User: The target is the glycine cleavage system H protein from Uruburuella suis: MSASELYIGEDTDRQFVVVDLSKAATWELFERIRDGMAAIVPEYIPQFEGEYAGGVMSISGLQAEAFVQVSQIIMQACSAAVLQPFNADLKTALEADLRFKNAAV

The starting binder is a nanobody: QVQLVESGGGLVRPGGSLRLSCAASGSTSHIIRMGWYRQAPGKQRELVARIGRRGRTDYADSVKGRFTISRDNAKNAVYLQMNSLKPEDTAVYYCNATTLRGRLEQYWGQGTQVTVSS

Predicted structure:
């Protein structure tokens, strides 16, 4: 089962925050996030790659500082044509996460 | 923690049918997929069927067209309808749930025996 979603984290009611994607968009984001992690949180890459190989793409385990930086990578990636249908959902989900909100304070 | 309770195994003749059930309890809101694996004596445990939170299914080639996985979200349960059973389907069948909370975790039932024999 190939990944076709990005699991962001939990909202304030402890419910999943997940963005549904196409397979092509999922692959595009996987590459960009993994490549960005090398400078941000390289120790997370084995988990990210392992989960993706199992059909799950997730950043729910990132600490707040890494989450913010990876969120910026995702938002910058949204200029790619394959990601454009998902841009509003991605931005909304990332900016609503407590890790993002708390870093803005 | 997730607890899984399986039922529905038994002895059936070739060509018969069985329906396996698995009910999940505990921290079920973080389950992203559930499924069935099987293990025959002397063999490795293999995927039979699984179903994701959006209803996407995946089947082993050996059971396609004969087995159907389904999910009841209200009951946090999954079912495996097994039709046209063959002696080769004889195994212990295990329910599995995968959760995601910062990382993936797997939970397993105790297993239920399915025996297909004349």
């Amino acid at each position: 089962m190939s990944a076709s979603e990005l699991y962001i984290g939990e909202d304030t009611d402890r419910q999943f925050v997940v963005v549904d994607l196409s397979k092509a968009a999922t692959w595009e984001l996987f590459e960009r996030i993994r490549d960005g992690m090398a400078a941000i949180v390289p120790e997370y890459i084995p988990q990210f790659e392992g989960e993706y190989a199992g059909g799950v793409m997730s950043i729910s385990g990132l600490q707040a500082e890494a989450f913010v930086q990876v969120s910026q990578i995702i938002m910058q990636a949204c200029s790619a044509a394959v990601l454009q249908p998902f841009n509003a959902d991605l931005k909304t989900a990332l900016e609503a996460d407590l890790r993002f909100k708390n870093a803005a304070v | 923690q997730v607890q899984l309770v399986e039922s529905g195994g038994g002895l059936v003749r070739p060509g018969g049918s069985l329906r396996l059930s698995c009910a999940a309890s505990g921290s079920t809101s973080h389950i992203i997929r559930m499924g069935w694996y099987r293990q025959a004596p002397g063999k490795q445990r293999e995927l039979v069927a699984r179903i994701g939170r959006r209803g996407r299914t995946d089947y082993a080639d050996s059971v396609k067209g004969r087995f159907t996985i389904s999910r009841d979200n209200a009951k946090n349960a999954v079912y495996l309808q097994m039709n046209s059973l063959k002696p080769e389907d004889t195994a212990v069948y295990y329910c599995n749930a995968t959760t995601l909370r910062g990382r993936l975790e797997q939970y397993w039932g105790q297993g239920t025996q399915v025996t297909v024999s004349s």

Where does it sit on the target?

Reply: It covers a patch of strands and loops containing the target's Y7, F16 and V56, with acidic E10, D20 and E51 nearby. Binder I32 in CDR1 and L100 and L104 in CDR3 meet the nonpolar residues, while CDR2 reaches the target's D20 and N-terminus. Numbering is sequential along each chain and follows no antibody scheme. None of these binders has been made or assayed, so structures and outcomes alike are predictions.

User: Taking the start as the incumbent, the design to beat, does R54Y cost us any binding?

Reply: Yes, predicted binding falls sharply. Binder R54 in CDR2 lies against target D20 and forms a salt bridge with it. With tyrosine, the nanobody has no reliable placement. Losing the charge pair is a plausible cause, though the ring may also fit poorly.

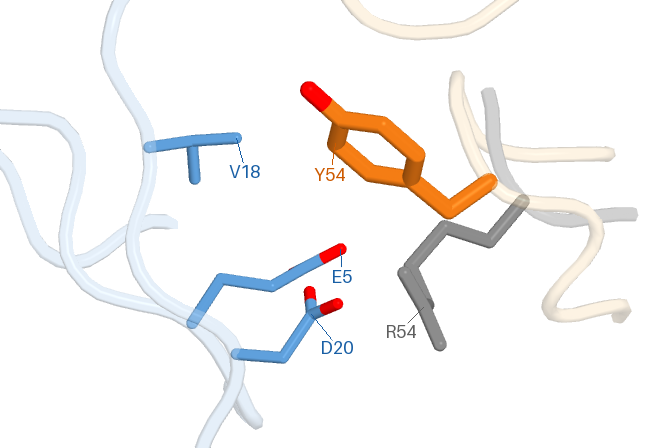
R54Y is shown with the old side chain in gray, the new one in orange, and target E5, V18 and D20 in blue. Throughout, dashed lines are the polar contacts of just the one model drawn; the description keeps to bonds found in a majority of the models.

User: Can I order S29E without worrying about losing binding?

Reply: Yes, binding is expected to hold about steady. Binder S29 in CDR1 only grazes target F16, whereas glutamate forms a salt bridge with target R14. Meanwhile, binder H30 stops resting against target E10, so the gain and loss may cancel. The incumbent keeps serine.

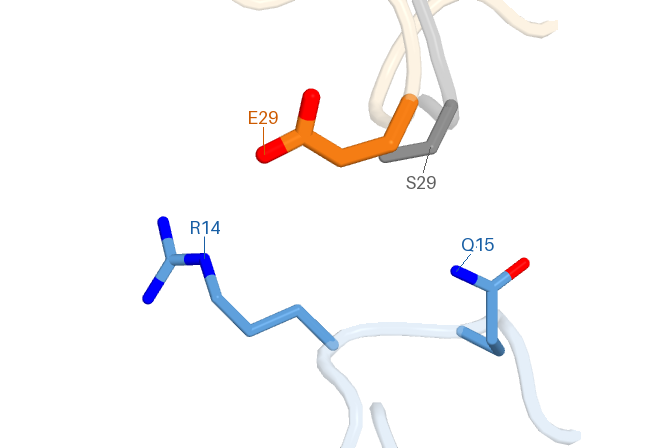
S29E is shown beside target R14 and Q15.

User: Can you tell me whether binding gets worse or better with L100Y?

Reply: Much worse, by the prediction. Binder L100 nestles against target Y7, F16 and S58, and the tyrosine design has no dependable bound arrangement. This largely nonpolar spot probably suits a branched aliphatic side chain better than a long, rigid ring. Leucine stays.

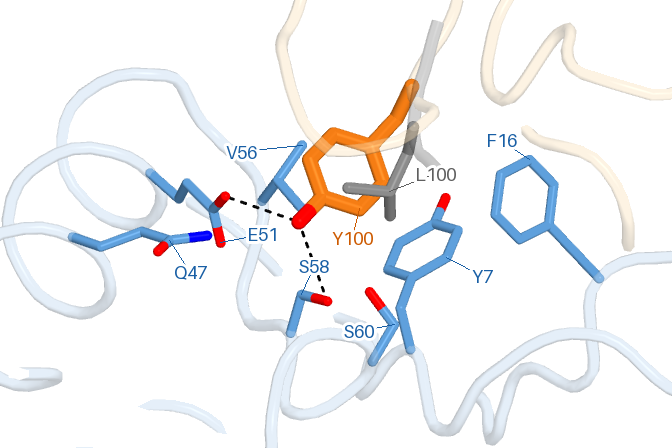
L100Y is shown among target residues including Y7, F16 and S58.

User: Is binding worse or better with I31W and D58W together?

Reply: It is predicted to be far worse. Binder I31 brushes target F16, and binder D58 lies against target M1. With both tryptophans, the complex cannot be modelled with confidence. Added bulk may be the problem, but this pair cannot show which substitution is responsible. Neither is kept.

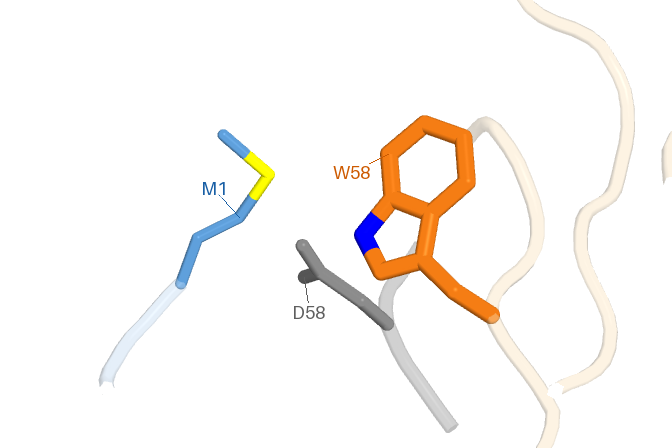
D58W is shown beside target M1.

User: What is the expected binding outcome of R56S?

Reply: Predicted binding is essentially unchanged. Binder R56 in CDR2 leans on target M1 and hydrogen bonds to the backbone of target S2, while serine hardly reaches M1. Those contacts seem dispensable in this design, but with no improvement the incumbent keeps arginine.

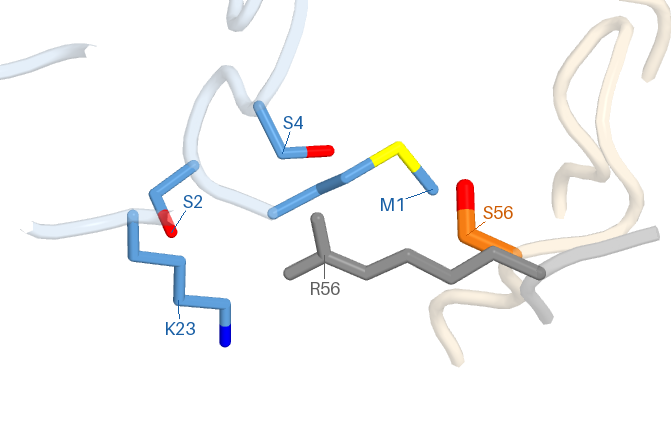
R56S is shown with target M1, S2, S4 and K23.

User: Does H30R cost us anything in binding?

Reply: No, it gains predicted binding and becomes the incumbent. Binder H30 in CDR1 hydrogen bonds to target E10 and rests against E10 and F16. Arginine keeps the F16 contact, forms a salt bridge with E10 and hydrogen bonds to the backbone of target R14. Binder R101 loses its own bridge to E10, which suggests that position 30 is the better place from which to engage that acid.

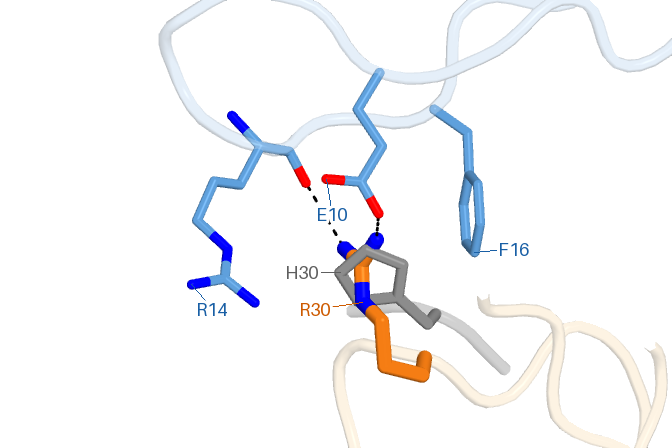
H30R is shown with target E10, R14 and F16.

User: Can I add L100H without worrying about losing binding?

Reply: No, binding is expected to drop steeply. Where leucine meets target Y7, F16 and S58, histidine leaves the nanobody without a convincing placement. A flat, polar ring is probably a poor substitute for leucine's shape and hydrophobicity. The incumbent stands.

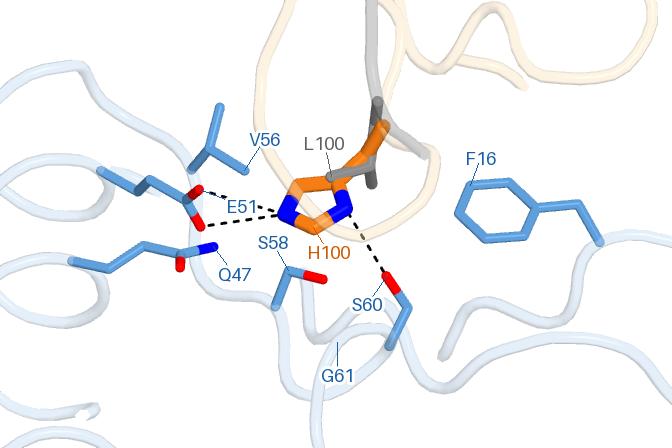
L100H is shown among target residues including F16, V56 and S58.

User: Does binding get worse or better with the R54N and L100F design?

Reply: Far worse, as modelled. The pair removes the binder's charge opposite target D20 and puts a ring where leucine meets target Y7, F16 and S58. No trustworthy complex emerges, and either substitution could be responsible. Both are dropped.

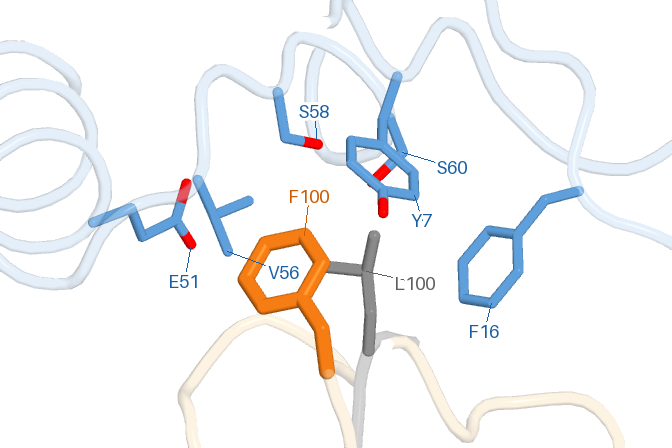
L100F is shown with target residues including Y7, F16 and S58.

User: Is binding worse or better with L104Y?

Reply: Predicted binding is much worse. Binder L104 in CDR3 lies against target E51 and V56, and its backbone hydrogen bonds to E51. The tyrosine design has no reliable placement. Tyrosine could offer the same backbone bond, so its size or polarity is the likelier trouble. Leucine remains.

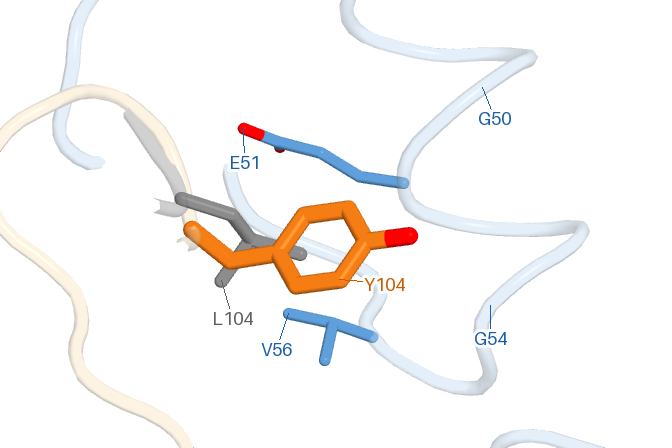
L104Y is shown with target G50, E51, G54 and V56.

User: What is the expected outcome of G52Y with R101D?

Reply: Predicted binding improves, and both join H30R in the incumbent. Binder G52 in CDR2 has no consistent target contact, while tyrosine lightly touches target G54 and G55. In CDR3, R101D removes a positive charge near target R14 but places a negative one near target E10.

Elsewhere, binder R54 gains a salt bridge to target E5, and binder R56 trades a hydrogen bond with target S4 for one to the backbone of target G55. Binder R50 and D58 lose contact with target M1, and binder R30 comes near the like charge of target R14. With so much shifting, neither substitution can take the credit alone.

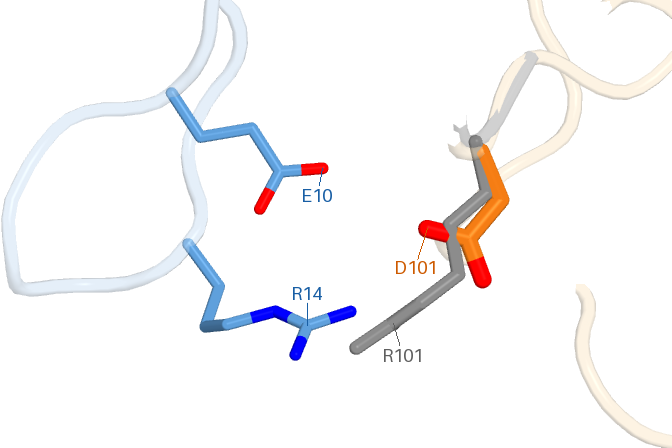
R101D is shown with target E10 and R14.

User: Does going back with R30H cost us any binding?

Reply: Yes, predicted binding weakens. Histidine still touches target F16 and hydrogen bonds to target E10, but the salt bridge there and the bond to the target's R14 backbone disappear. Binder R54 also loses its bridge to target E5. Arginine's reach and charge apparently outweigh any repulsion from R14, and it stays.

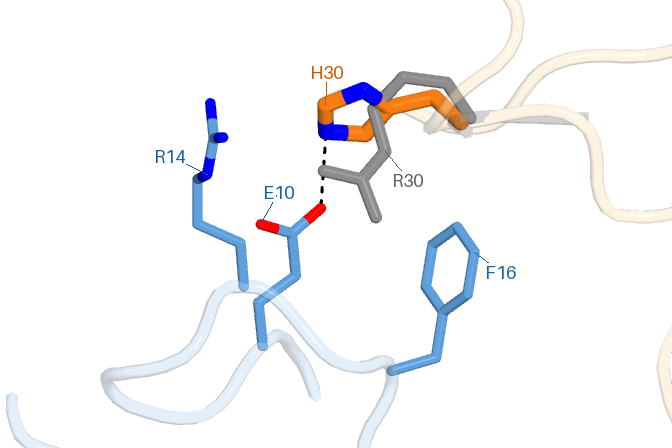
R30H is shown with target E10, R14 and F16.

User: Can I order R53I without worrying about losing binding?

Reply: Yes, binding is predicted to improve, and this design becomes the incumbent. Binder R53 in CDR2 contacts target F16, whereas isoleucine sits against both Y7 and F16. A compact hydrophobic side chain plausibly suits these rings better than a long, charged one. Binder R56 also takes over the salt bridge to target E5 from binder R54 and regains its bond to target S4, while binder framework residue L47 meets target M1.

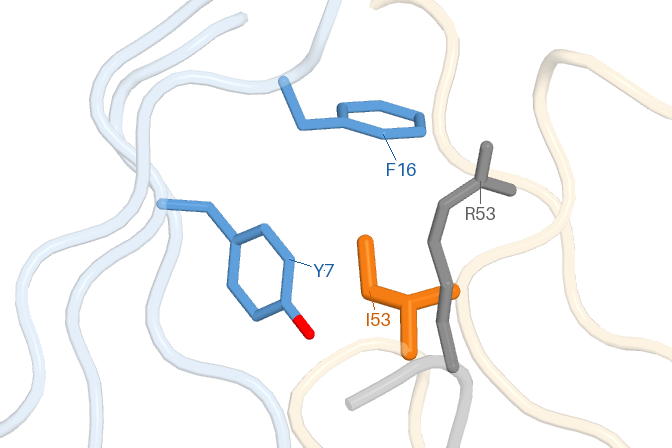
R53I is shown with target Y7 and F16.

User: On this incumbent, does binding get worse or better with L100Y?

Reply: Much worse, according to the prediction. Tyrosine hydrogen bonds to target E51 and S58 and touches target V56, but gives up leucine's contacts with target Y7 and F16. Among other shifts, binder I32 loses target V56, and binder R50 loses a hydrogen bond to the backbone of target G54. The new polar bonds seem unable to repay the lost nonpolar packing, so leucine stays.

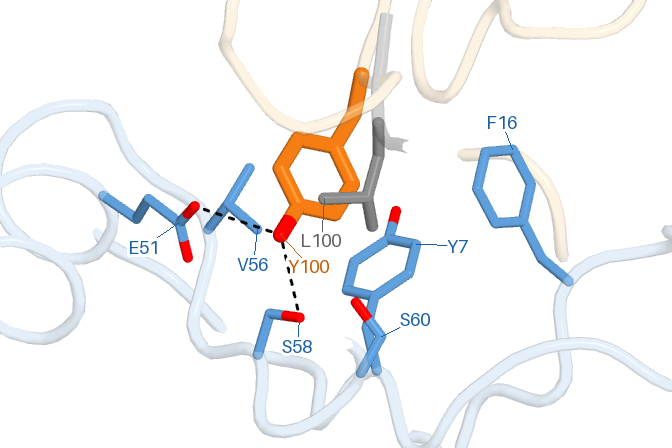
L100Y is shown with target residues including Y7, F16, E51 and S58.

User: Is binding worse or better with Y52V?

Reply: Far worse, as predicted here. Binder Y52 skims target E5, Y7, G54, G55 and V56, while valine reaches only the first two. Binder L47, R50 and R56 lose contacts with target M1, G54 and A3, respectively. Tyrosine may therefore help position its neighbours despite its light contacts, and it is retained.

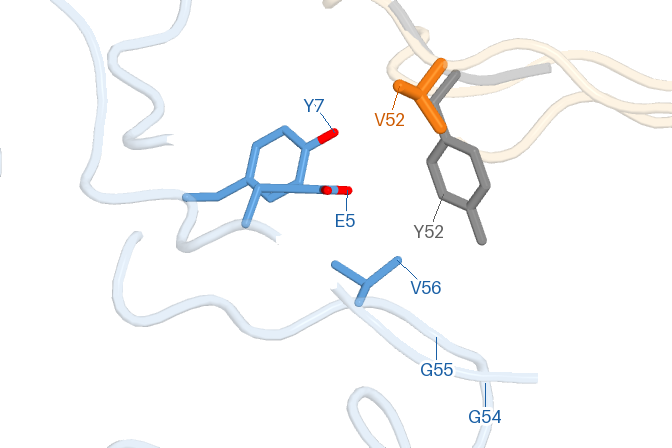
Y52V is shown with target E5, Y7, G54, G55 and V56.

User: What is the expected binding outcome of R56Q?

Reply: Predicted binding diminishes. Binder R56 now hydrogen bonds to target S4 and the backbones of target S2 and G55, touches target A3 and forms a salt bridge with target E5. Glutamine keeps only the S4 bond, although binder R54 picks up E5. Serine's tolerance in the starting design probably reflects how much less arginine does there. The incumbent keeps R56.

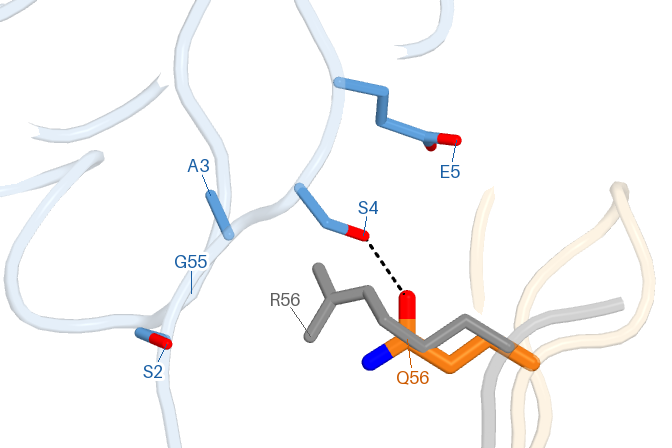
R56Q is shown with target S2, A3, S4, E5 and G55.

User: Does D58W alone cost us any binding?

Reply: Yes, the predicted loss is large. Both side chains at this CDR2 position lie against target M1. With tryptophan, however, binder R50 loses its bond to the target's G54 backbone, and binder R56 loses its hold on target S2 and A3. The bulky ring seems to disturb its neighbours without finding a new partner. Aspartate stays.

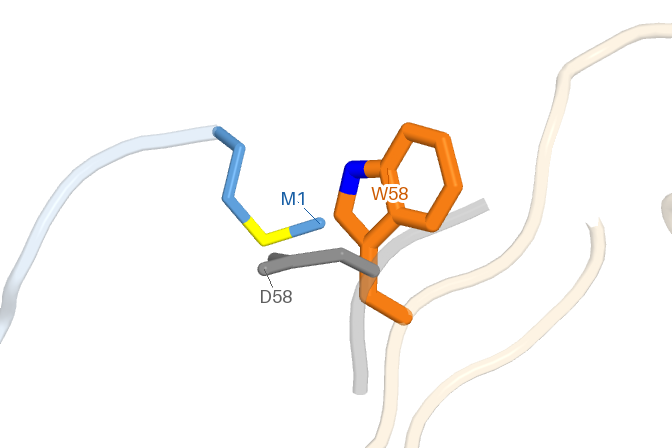
D58W is shown next to target M1.

User: Can I order Y52K with I53R without worrying about losing binding?

Reply: No, binding is expected to drop. Lysine loses tyrosine's light contacts and finds no lasting partner. Binder R53 leaves target Y7 and F16, forming salt bridges with target E5 and D20 and touching V18. Binder R33 gains a hydrogen bond to the target backbone, but binder R50 and R56 each lose one. The added charge pairs apparently cannot cover the losses, though the two substitutions' effects cannot be separated. Neither is kept.

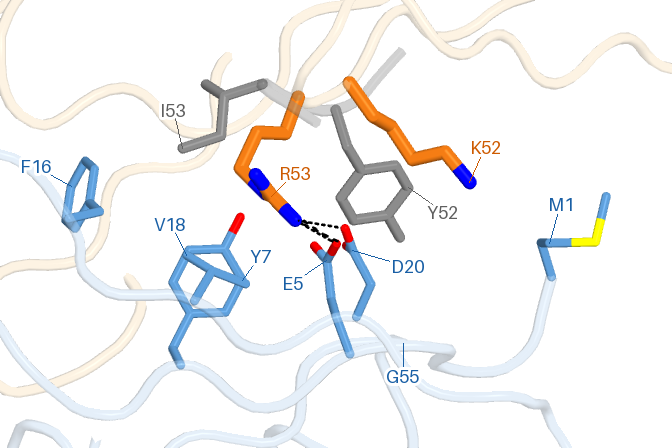
I53R and Y52K are shown with target residues including E5, Y7, F16, V18 and D20.

User: Can you tell me whether binding gets worse or better with Y52L?

Reply: The prediction is much worse. Leucine only grazes target E5, leaving target Y7 and the G54 to V56 loop. Binder R33 gains a bond to the target's G55 backbone, but binder R50 loses target G54, and binder R56 loses target A3 and E5. As with valine, hydrophobicity alone seems no replacement for tyrosine's shape and reach. The incumbent stands.

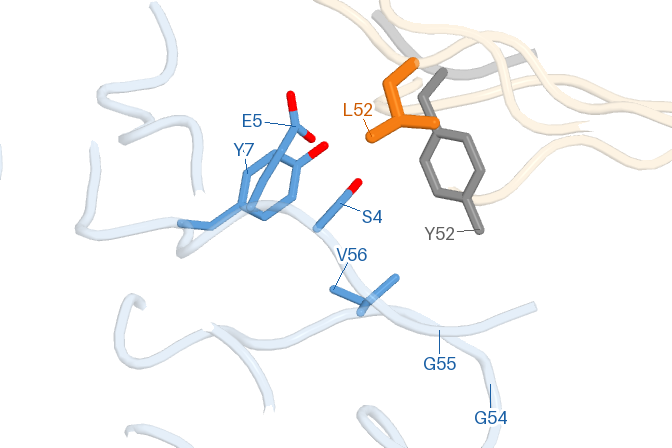
Y52L is shown with target residues including E5, Y7, G54 and G55.

User: Is binding worse or better with R30V and L100F together?

Reply: Predicted binding is far worse, and the complex has no dependable arrangement. Valine cannot reproduce binder R30's bonds to target E10 and R14, and phenylalanine replaces the leucine against target Y7, F16 and S58. Either or both could explain the loss, and neither is carried forward.

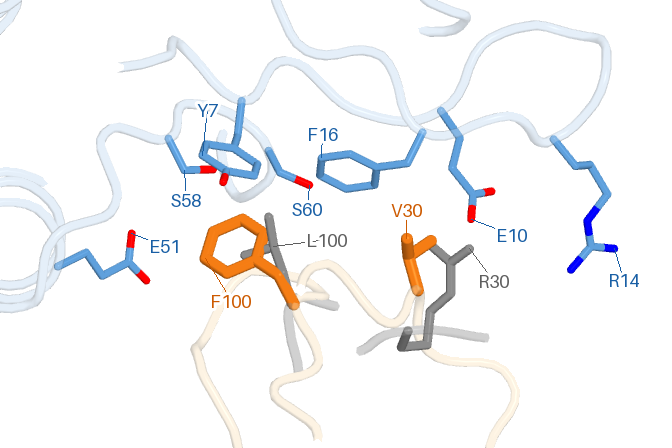
L100F and R30V are shown with target residues including Y7, E10, R14 and F16.

User: Which design is best overall?

Reply: The incumbent carrying H30R, G52Y, R53I and R101D is predicted to bind far better than the start, and its interface is modelled with confidence. Its sequence is: QVQLVESGGGLVRPGGSLRLSCAASGSTSRIIRMGWYRQAPGKQRELVARIYIRGRTDYADSVKGRFTISRDNAKNAVYLQMNSLKPEDTAVYYCNATTLDGRLEQYWGQGTQVTVSS

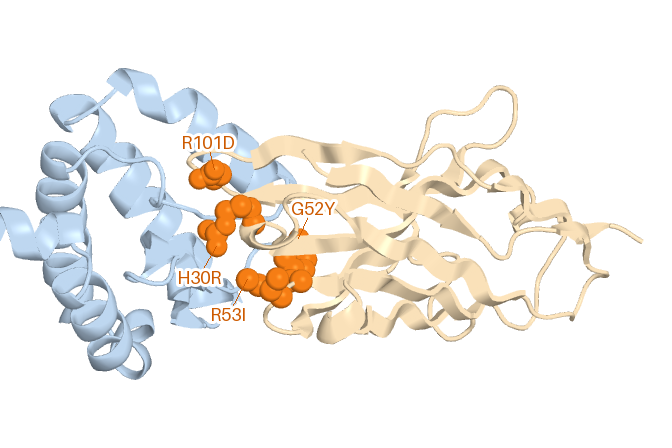
The whole final complex is shown with the target in pale blue, the binder in pale orange, and the side chains that differ from the start as orange spheres.

User: What does this target want from a binder?

Reply: The predictions favor branched aliphatic side chains over the target's Y7, F16 and V56, supplied by binder I32, I53, L100 and L104. Around that core, they favor arginines facing acids: binder R30 with target E10, binder R54 with target D20, and binder R56 with target E5 and the N-terminal loop. Binder R33 and R50 hold the target's G54 backbone, while the CDR3 backbone bonds to target Q47 and E51.

At binder position 52, they prefer tyrosine to valine or leucine, apparently because it supports neighbouring contacts. Binder D101 forms a salt bridge with target R14 in the final complex but remains near target E10, and its separate value is unknown.

They argue against rings at binder position 100, although phenylalanine appears only alongside other substitutions. They also disfavor tyrosine at binder 54 or 104, tryptophan at 58, and giving up contact with the target's Y7 and F16 for extra hydrogen bonds or salt bridges.